# Side-chain swaps in a nanobody against a NifU domain protein

The starting design is a 120-residue nanobody (VHH) modelled against a mostly helical surface of its target, a NIF system FeS cluster assembly NifU C-terminal domain-containing protein from unclassified Chloroflexota.

Target sequence: MEDRVEKIIDKVRPAFGVNIVELVTIRDGVVEVRVIPSACAAGISQETVLLLLEEQIKEEMPEIKEVVAVEA

Starting design: QVQLQESGGGSVQAGGSLRLSCVASGSLSSLKMTDWYRQAPGKQRELVAGIFRSGRIFYGDFVKGRFTISRDNAKNTVYLQMDSLKPEDTAVYYCAALRIRGDELGEMYWGHGTQVTVSS

Co-folded model of the target and the binder:
């Protein structure tokens, strides 16, 4: 399951700008990621990154309920 | 491989409106999403709005209901309606698209940009 989510993150990565997204865990249909903004981030908020990820993840893995960010 | 062409830019006074268009060379249904970005002189490019193939729409924080994204799949065109324009909206506006095909990495495509100038 983690491997498949990592591939999905890679598919959407070109749309993240310079934000770094790391998979933390998957539990009970919830994907937890860490979003690490760059000082040079191009006006793409954490909420937008999560939205992009969630849209693709739910399309490929309909069993996933939501994607959330966790603190470092 | 995907070509995007913006149009509709120009000069307006503050409080005015403009509608930008972006025509894609292929079917919009082949793209995961189509977006508008902008870049002002000396600033980094920032997201304005986007629309997924599914029809789900999202906006950048600064928009606050002043801009509306829409599309016409029959014309392979995405629109940005910009109302209540302010001088700080002055920028080059770029159309962009994300294509995802099967297990391949995603690819971002960019248009050449159209200038929007808002005078006080």
């Amino acid at each position: 399951m983690e491997d498949r989510v990592e591939k999905i993150i890679d598919k959407v990565r070109p749309a993240f700008g310079v934000n770094i997204v790391e998979l933390v865990t998957i539990r009970d249909g919830v994907v937890e990621v860490r979003v690490i903004p760059s000082a040079c981030a191009a006006g793409i908020s954490q909420e937008t990154v999560l939205l992009l990820l969630e849209e693709q993840i739910k399309e490929e893995m309909p069993e996933i309920k939501e994607v959330v960010a966790v603190e470092a | 491989q995907v070509q995007l062409q913006e149009s509709g830019g120009g000069s307006v006074q503050a409080g005015g409106s403009l509608r930008l268009s972006c025509v894609a060379s292929g079917s919009l249904s082949s793209l995961k999403m189509t977006d508008w970005y902008r870049q002002a002189p000396g600033k980094q490019r920032e997201l304005v709005a986007g629309i997924f193939r599914s029809g789900r729409i999202f906006y950048g924080d600064f928009v606050k209901g002043r801009f509306t994204i829409s599309r016409d799949n029959a014309k392979n065109t995405v629109y940005l309606q910009m109302d209540s324009l302010k001088p700080e909206d002055t920028a080059v506006y770029y159309c962009a698209a994300l294509r995802i095909r099967g297990d391949e990495l995603g690819e971002m495509y960019w248009g050449h940009g159209t200038q929007v100038t808002v005078s006080s």

All structures and outcomes here are computed predictions, untested by experiment. Numbering runs sequentially along each chain, without an antibody scheme.

The binder's CDR2 rests Phe52 and Phe58 against target Leu51, while its Arg53, Ser54 and Arg56 meet an acidic strip of target Glu54, Glu55 and Glu59. In CDR1, Lys32 reaches target Gln56 and Glu59. CDR3 follows the target from Asp10 to Ala15, with binder Gly102, Asp103 and Gly106 holding target Lys11. Each variant is made from, and compared with, the best design so far, called the incumbent.

## G106T

Would the G106T variant bind the target less well than the incumbent?

No, it is predicted to bind about as well, and the starting design stays. Binder Gly106 shares a backbone hydrogen bond with target Lys11, whereas threonine only grazes target Pro14 and Ala15. The pose shifts, breaking binder Arg53's salt bridge but letting binder Tyr37 hydrogen-bond to target Ser45 and Thr48. Gains and losses may cancel.

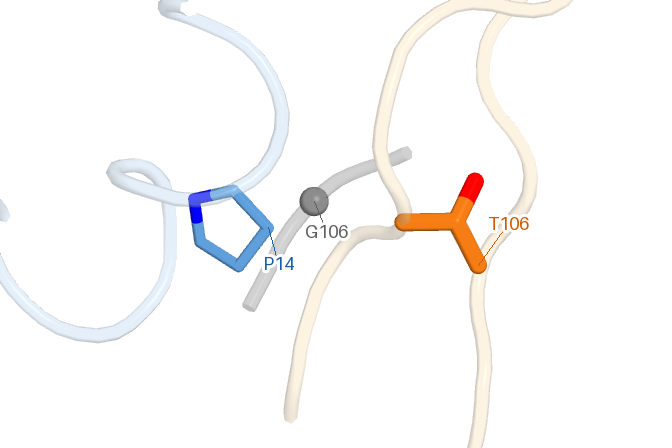
G106T near target Pro14, with the old binder overlaid on the new pose, the old side chain gray, the new one orange and the target residue blue. Throughout, dashed lines are the polar contacts of just the one model drawn; the description keeps to bonds found in a majority of the models.

## K32F/L105K

Does K32F/L105K weaken or strengthen binding?

It strengthens predicted binding and becomes the incumbent. Binder position 32 trades a salt bridge with target Glu59 and a hydrogen bond to Gln56 for a ring lying against target Glu55 and Gln56. Binder position 105 loosens its contact with target Asp10, while binder Leu98 gains target Val12 and Pro14. The ring plausibly helps, though the two swaps are not tested apart.

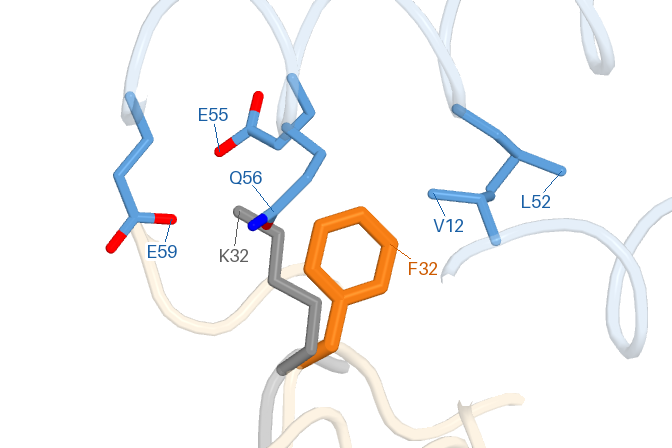
K32F with target Val12, Leu52, Glu55, Gln56 and Glu59.

## F52L

After F52L, how well does this binder bind?

Better than before, according to the prediction, so the swap is kept. Leucine retains the ring's contacts with target Leu51 and Glu55 but gives up target Leu52. Among other adjustments, binder Leu47 gains a backbone hydrogen bond with target Ala42. A smaller side chain may let the surrounding surfaces settle together.

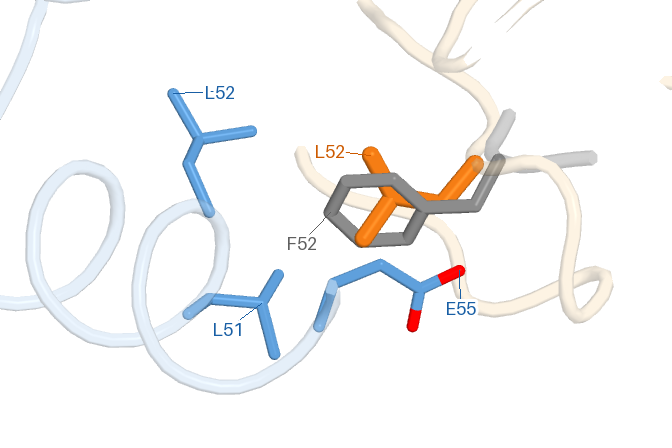
Binder F52L with target Leu51, Leu52 and Glu55.

## L98F

Is the L98F variant better, worse or the same as the incumbent?

It is predicted to be better, and it takes over. In the incumbent, binder Leu98 rests only on target Pro14, whereas phenylalanine spans Val12, Pro14 and Ala15. The broad ring seems to suit this nonpolar patch. Binder Phe32 and Met33 let go of the patch, and Met33 returns to target Leu52.

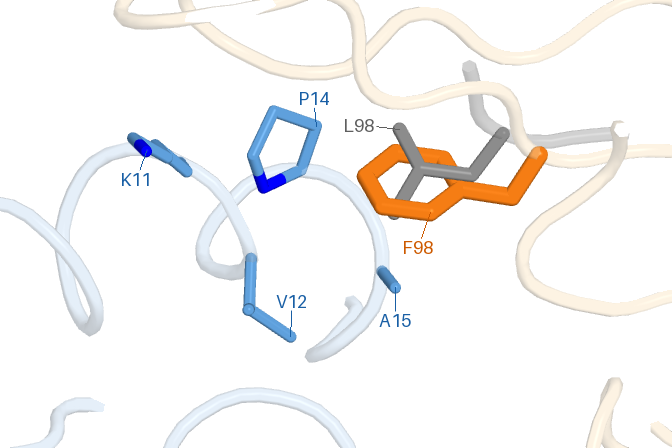
L98F with target Lys11, Val12, Pro14 and Ala15.

## L52F/F98L/K105E

Should I expect L52F/F98L/K105E to boost binding?

No, expect a decline, so the incumbent stays. Binder position 105 trades contact with target Pro14 for a salt bridge to Arg13, and binder Phe52 regains target Leu52. However, binder Leu98 misses target Ala15, and the backbone bond to target Ala42 disappears. Undoing two favorable swaps probably outweighs anything the new charge pair offers.

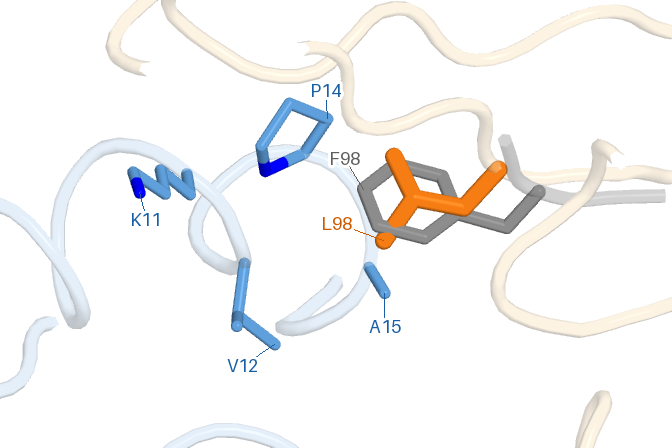
F98L with target Lys11, Val12, Pro14 and Ala15.

## L52V

Would the L52V variant bind less well than the incumbent?

No, its predicted binding is about the same, and the incumbent is unchanged. Valine touches target Leu51 and Glu55 just as leucine does, and binder Asp61 picks up target Gly43. A compact aliphatic side chain appears sufficient here.

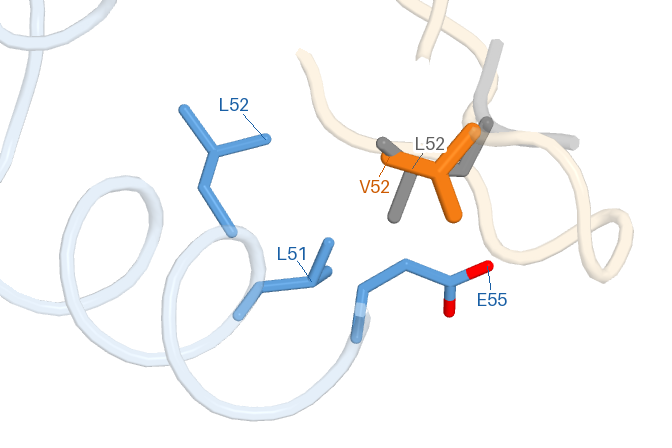
Binder L52V with target Leu51, Leu52 and Glu55.

## R53L/F58I

Does R53L/F58I weaken or strengthen binding?

It greatly weakens predicted binding and is dropped. Binder Arg53 forms a salt bridge with target Glu59, but leucine finds no lasting partner. Binder Ile58 keeps target Thr48 and Leu51 without reaching target Leu52 as the ring does, and binder Leu47 loses the target loop at Ala42 and Ile44. Either swap could be responsible.

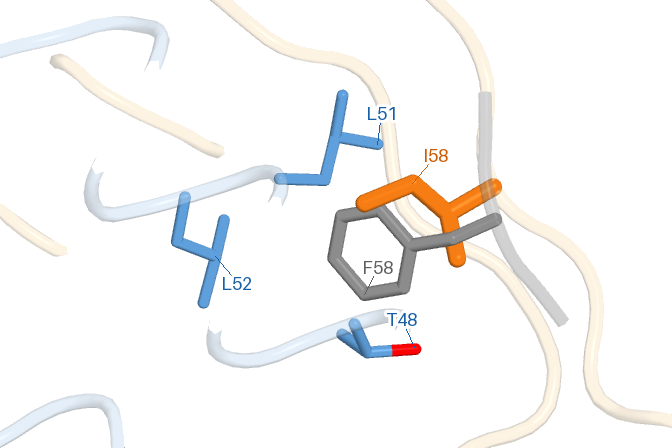
F58I with target Thr48, Leu51 and Leu52.

## R56A/I100V

After R56A/I100V, how well does this binder bind?

It is expected to bind less well, so neither swap is kept. Alanine loses binder Arg56's salt bridges to target Glu54 and Glu55 and only brushes target Leu51. Binder Val100 still meets target Lys11 but falls short of Gln56. Lost charge pairing and shorter reach may both contribute.

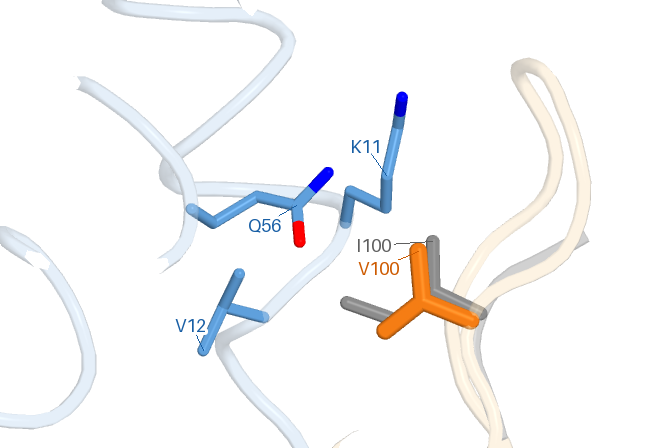
I100V with target Lys11, Val12 and Gln56.

## T34V/L52V/I57T

Is T34V/L52V/I57T better, worse or the same for binding?

It is computed to be better, and all three swaps carry forward. The contacts do not explain why. Before and after, binder position 34 has no stable target partner, position 57 skims target Leu51, and binder position 52 meets target Leu51 and Glu55. Since L52V alone is neutral, the gain presumably involves one or both of the other swaps.

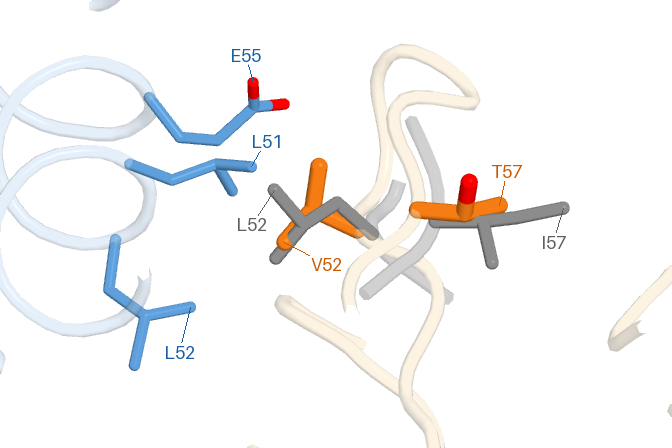
Binder L52V/I57T with target Leu51, Leu52 and Glu55.

## R53Y/F98L

Should I expect R53Y/F98L to boost binding?

No, expect a steep decline, which leaves the incumbent in place. Binder Arg53 now only grazes the target, and tyrosine adds a hydrogen bond to target Glu59. But binder Leu98 keeps just Pro14 of the target's nonpolar patch, and binder Val52 and Ser54 each lose a contact. Poorer coverage of the patch is a likely cause, consistent with the gain from L98F alone.

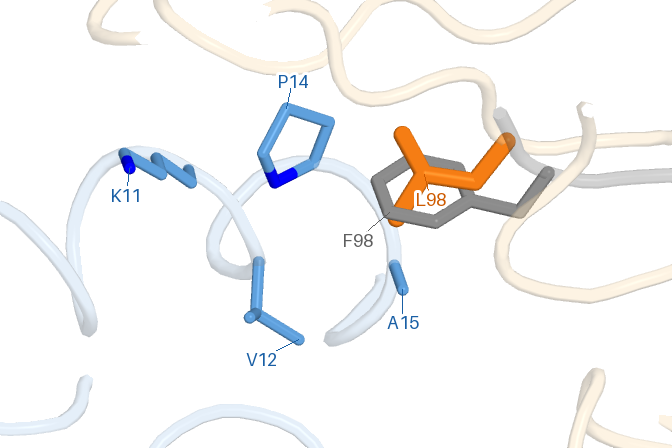
F98L with target Lys11, Val12, Pro14 and Ala15.

## F98Y/G102N

Would the F98Y/G102N variant bind less well than the incumbent?

Yes, far less well in the prediction, and it is set aside. Binder Tyr98 hydrogen-bonds to the backbone of target Lys11 but loses Val12. Binder Asn102 preserves glycine's backbone bond to target Lys11, while neighboring Asp103 loses its salt bridge to that lysine. The added hydroxyl, the bulk replacing glycine, or both may disturb how CDR3 sits.

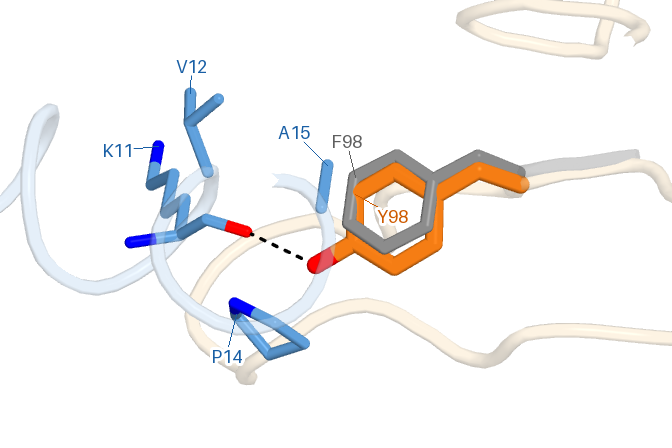
F98Y with target Lys11, Val12, Pro14 and Ala15.

## G102L

Does G102L weaken or strengthen binding?

It sharply weakens predicted binding, so glycine stays. Binder Gly102 hydrogen-bonds through its backbone to target Lys11. With leucine, the binder cannot be placed reliably, so its contacts are unknown. The loop may need glycine's small size or its access to unusual backbone angles.

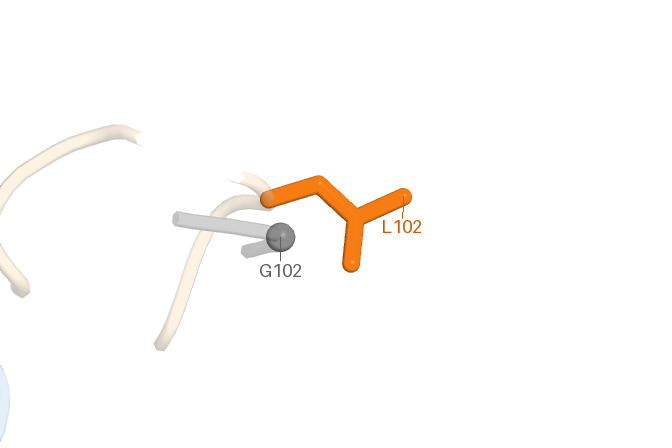
G102L, with no target residue near enough to draw.

## F32W

After F32W, how well does this binder bind?

Less well, by prediction, and phenylalanine is retained. Tryptophan keeps the contacts with target Leu52, Glu55 and Gln56, adds target Val12 and hydrogen-bonds to Gln56. These gains leave the decline unexplained, though the larger ring may be harder to accommodate.

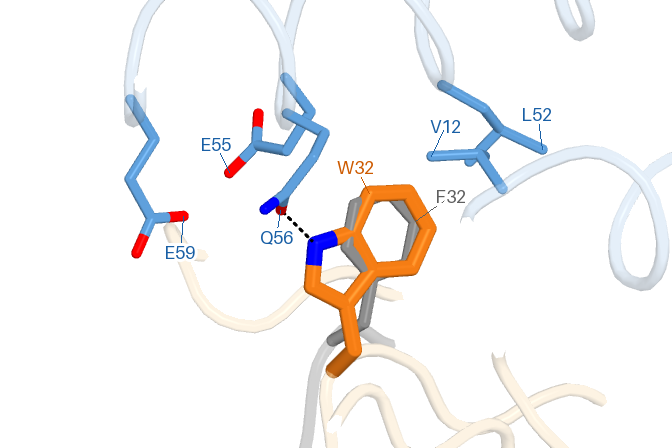
F32W with target Val12, Leu52, Glu55, Gln56 and Glu59.

## S54L/F98Y

Is S54L/F98Y better, worse or the same as the incumbent?

It is predicted to be much worse and is not kept. Binder Leu54 lies against target Glu55 and retains the backbone hydrogen bond, but lacks the hydroxyl with which serine also bonds to that glutamate. Binder Tyr98 again trades target Val12 for a bond to Lys11. Each swap may mismatch the polarity of its surroundings, but their effects cannot be separated.

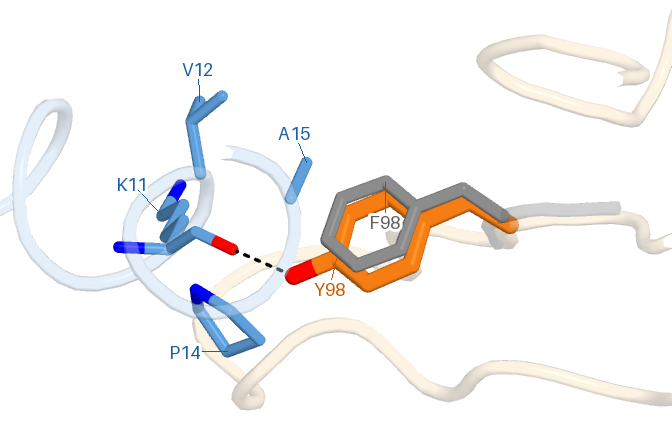
F98Y with target Lys11, Val12, Pro14 and Ala15.

## F32I/R56I

Should I expect F32I/R56I to boost binding?

No, expect a large drop, so the incumbent holds. Binder Ile32 touches the same target residues as phenylalanine. Binder Ile56 stays against target Leu51 but cannot form arginine's salt bridge to Glu54. Binder Leu47 also loses the target loop, and binder Phe58 loses target Leu52. The missing charge is a plausible factor, as in R56A/I100V.

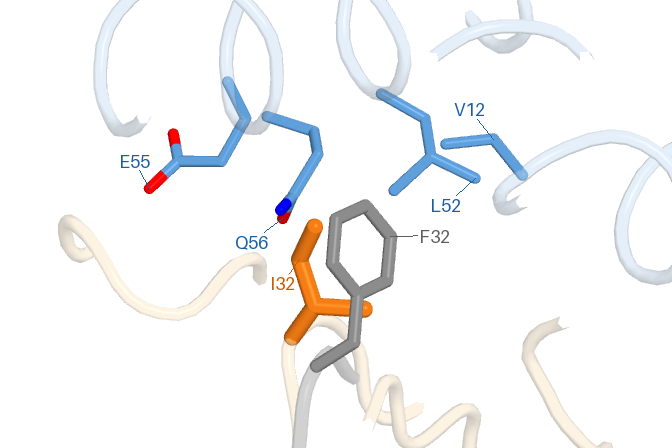
F32I with target Val12, Leu52, Glu55 and Gln56.

## R53H/F98V/K105R

Would R53H/F98V/K105R bind less well than the incumbent?

Yes, its modelled binding is far weaker, and it is discarded. Binder His53 gains a hydrogen bond to target Glu59, but binder Val98 reaches only Ala15 of the target patch. Binder Arg105 keeps lysine's contact with target Pro14 while bringing its positive charge near target Arg13. Thinner coverage and repulsion could both hurt.

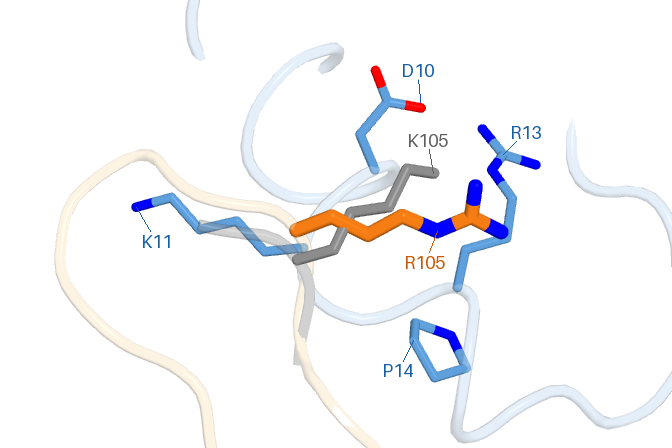
K105R with target Asp10, Lys11, Arg13 and Pro14.

## F32M/F98L/G106P

Does F32M/F98L/G106P weaken or strengthen binding?

It weakens predicted binding severely, and the incumbent remains. Binder Met32 loses target Gln56, and binder Leu98 loses target Val12 and Ala15. Binder Pro106 touches target Lys11 without glycine's backbone bond, and binder Gly102 and Asp103 lose their bonds to that lysine too. Proline, rigid and lacking an amide hydrogen, may distort the loop, although the other swaps could share the blame.

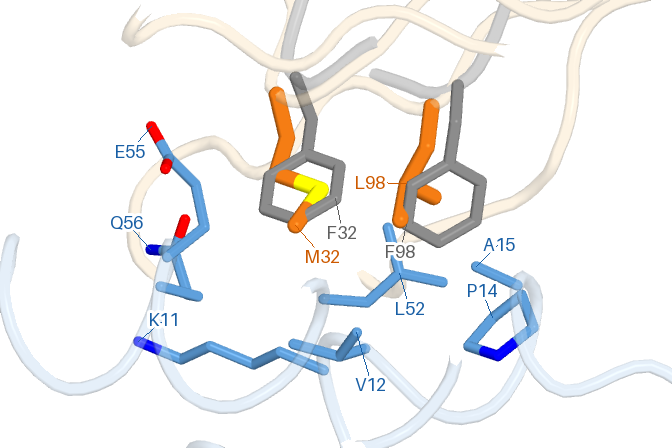
F32M/F98L with target Lys11, Val12, Pro14, Ala15, Leu52, Glu55 and Gln56.

## K32F/T34V/F52V/I57T/L98F/L105K

Which design comes out best overall?

The incumbent established by T34V/L52V/I57T does. It differs from the start by these six swaps and is predicted to bind far better.

Final design: QVQLQESGGGSVQAGGSLRLSCVASGSLSSLFMVDWYRQAPGKQRELVAGIVRSGRTFYGDFVKGRFTISRDNAKNTVYLQMDSLKPEDTAVYYCAAFRIRGDEKGEMYWGHGTQVTVSS

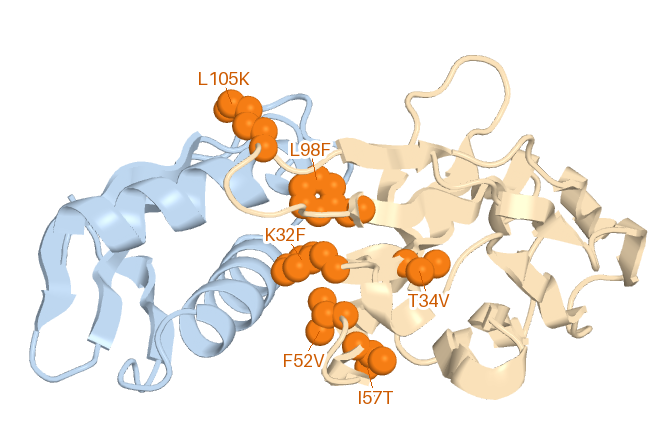
The final complex, with the target pale blue, the binder pale orange and the side chains that differ from the start as orange spheres.

What does this target want from a binder?

The predictions favor phenylalanine at binder position 98, covering target Val12, Pro14 and Ala15. Along the target helix from Thr48 to Gln56, they favor binder Phe32 and Phe58, with compact leucine or valine at binder position 52. Binder Met33 adds nonpolar contact there, and binder Leu47 holds the adjoining target loop.

The favored polar partners are binder Ser54 for target Glu55 and binder Arg56 for target Glu54. Target Lys11 is held by the backbones of binder Gly102 and Gly106, the charge of binder Asp103 and the nonpolar side chain of binder Ile100.

Single swaps argue against leucine at binder positions 98 and 102, tryptophan at 32 and phenylalanine at 52. Combined swaps suggest, less directly, avoiding tyrosine or valine at binder position 98, proline at 106, and nonpolar replacements for binder Arg53, Ser54 or Arg56. In these predictions, a side chain's fit seems to matter more than an extra hydrogen bond.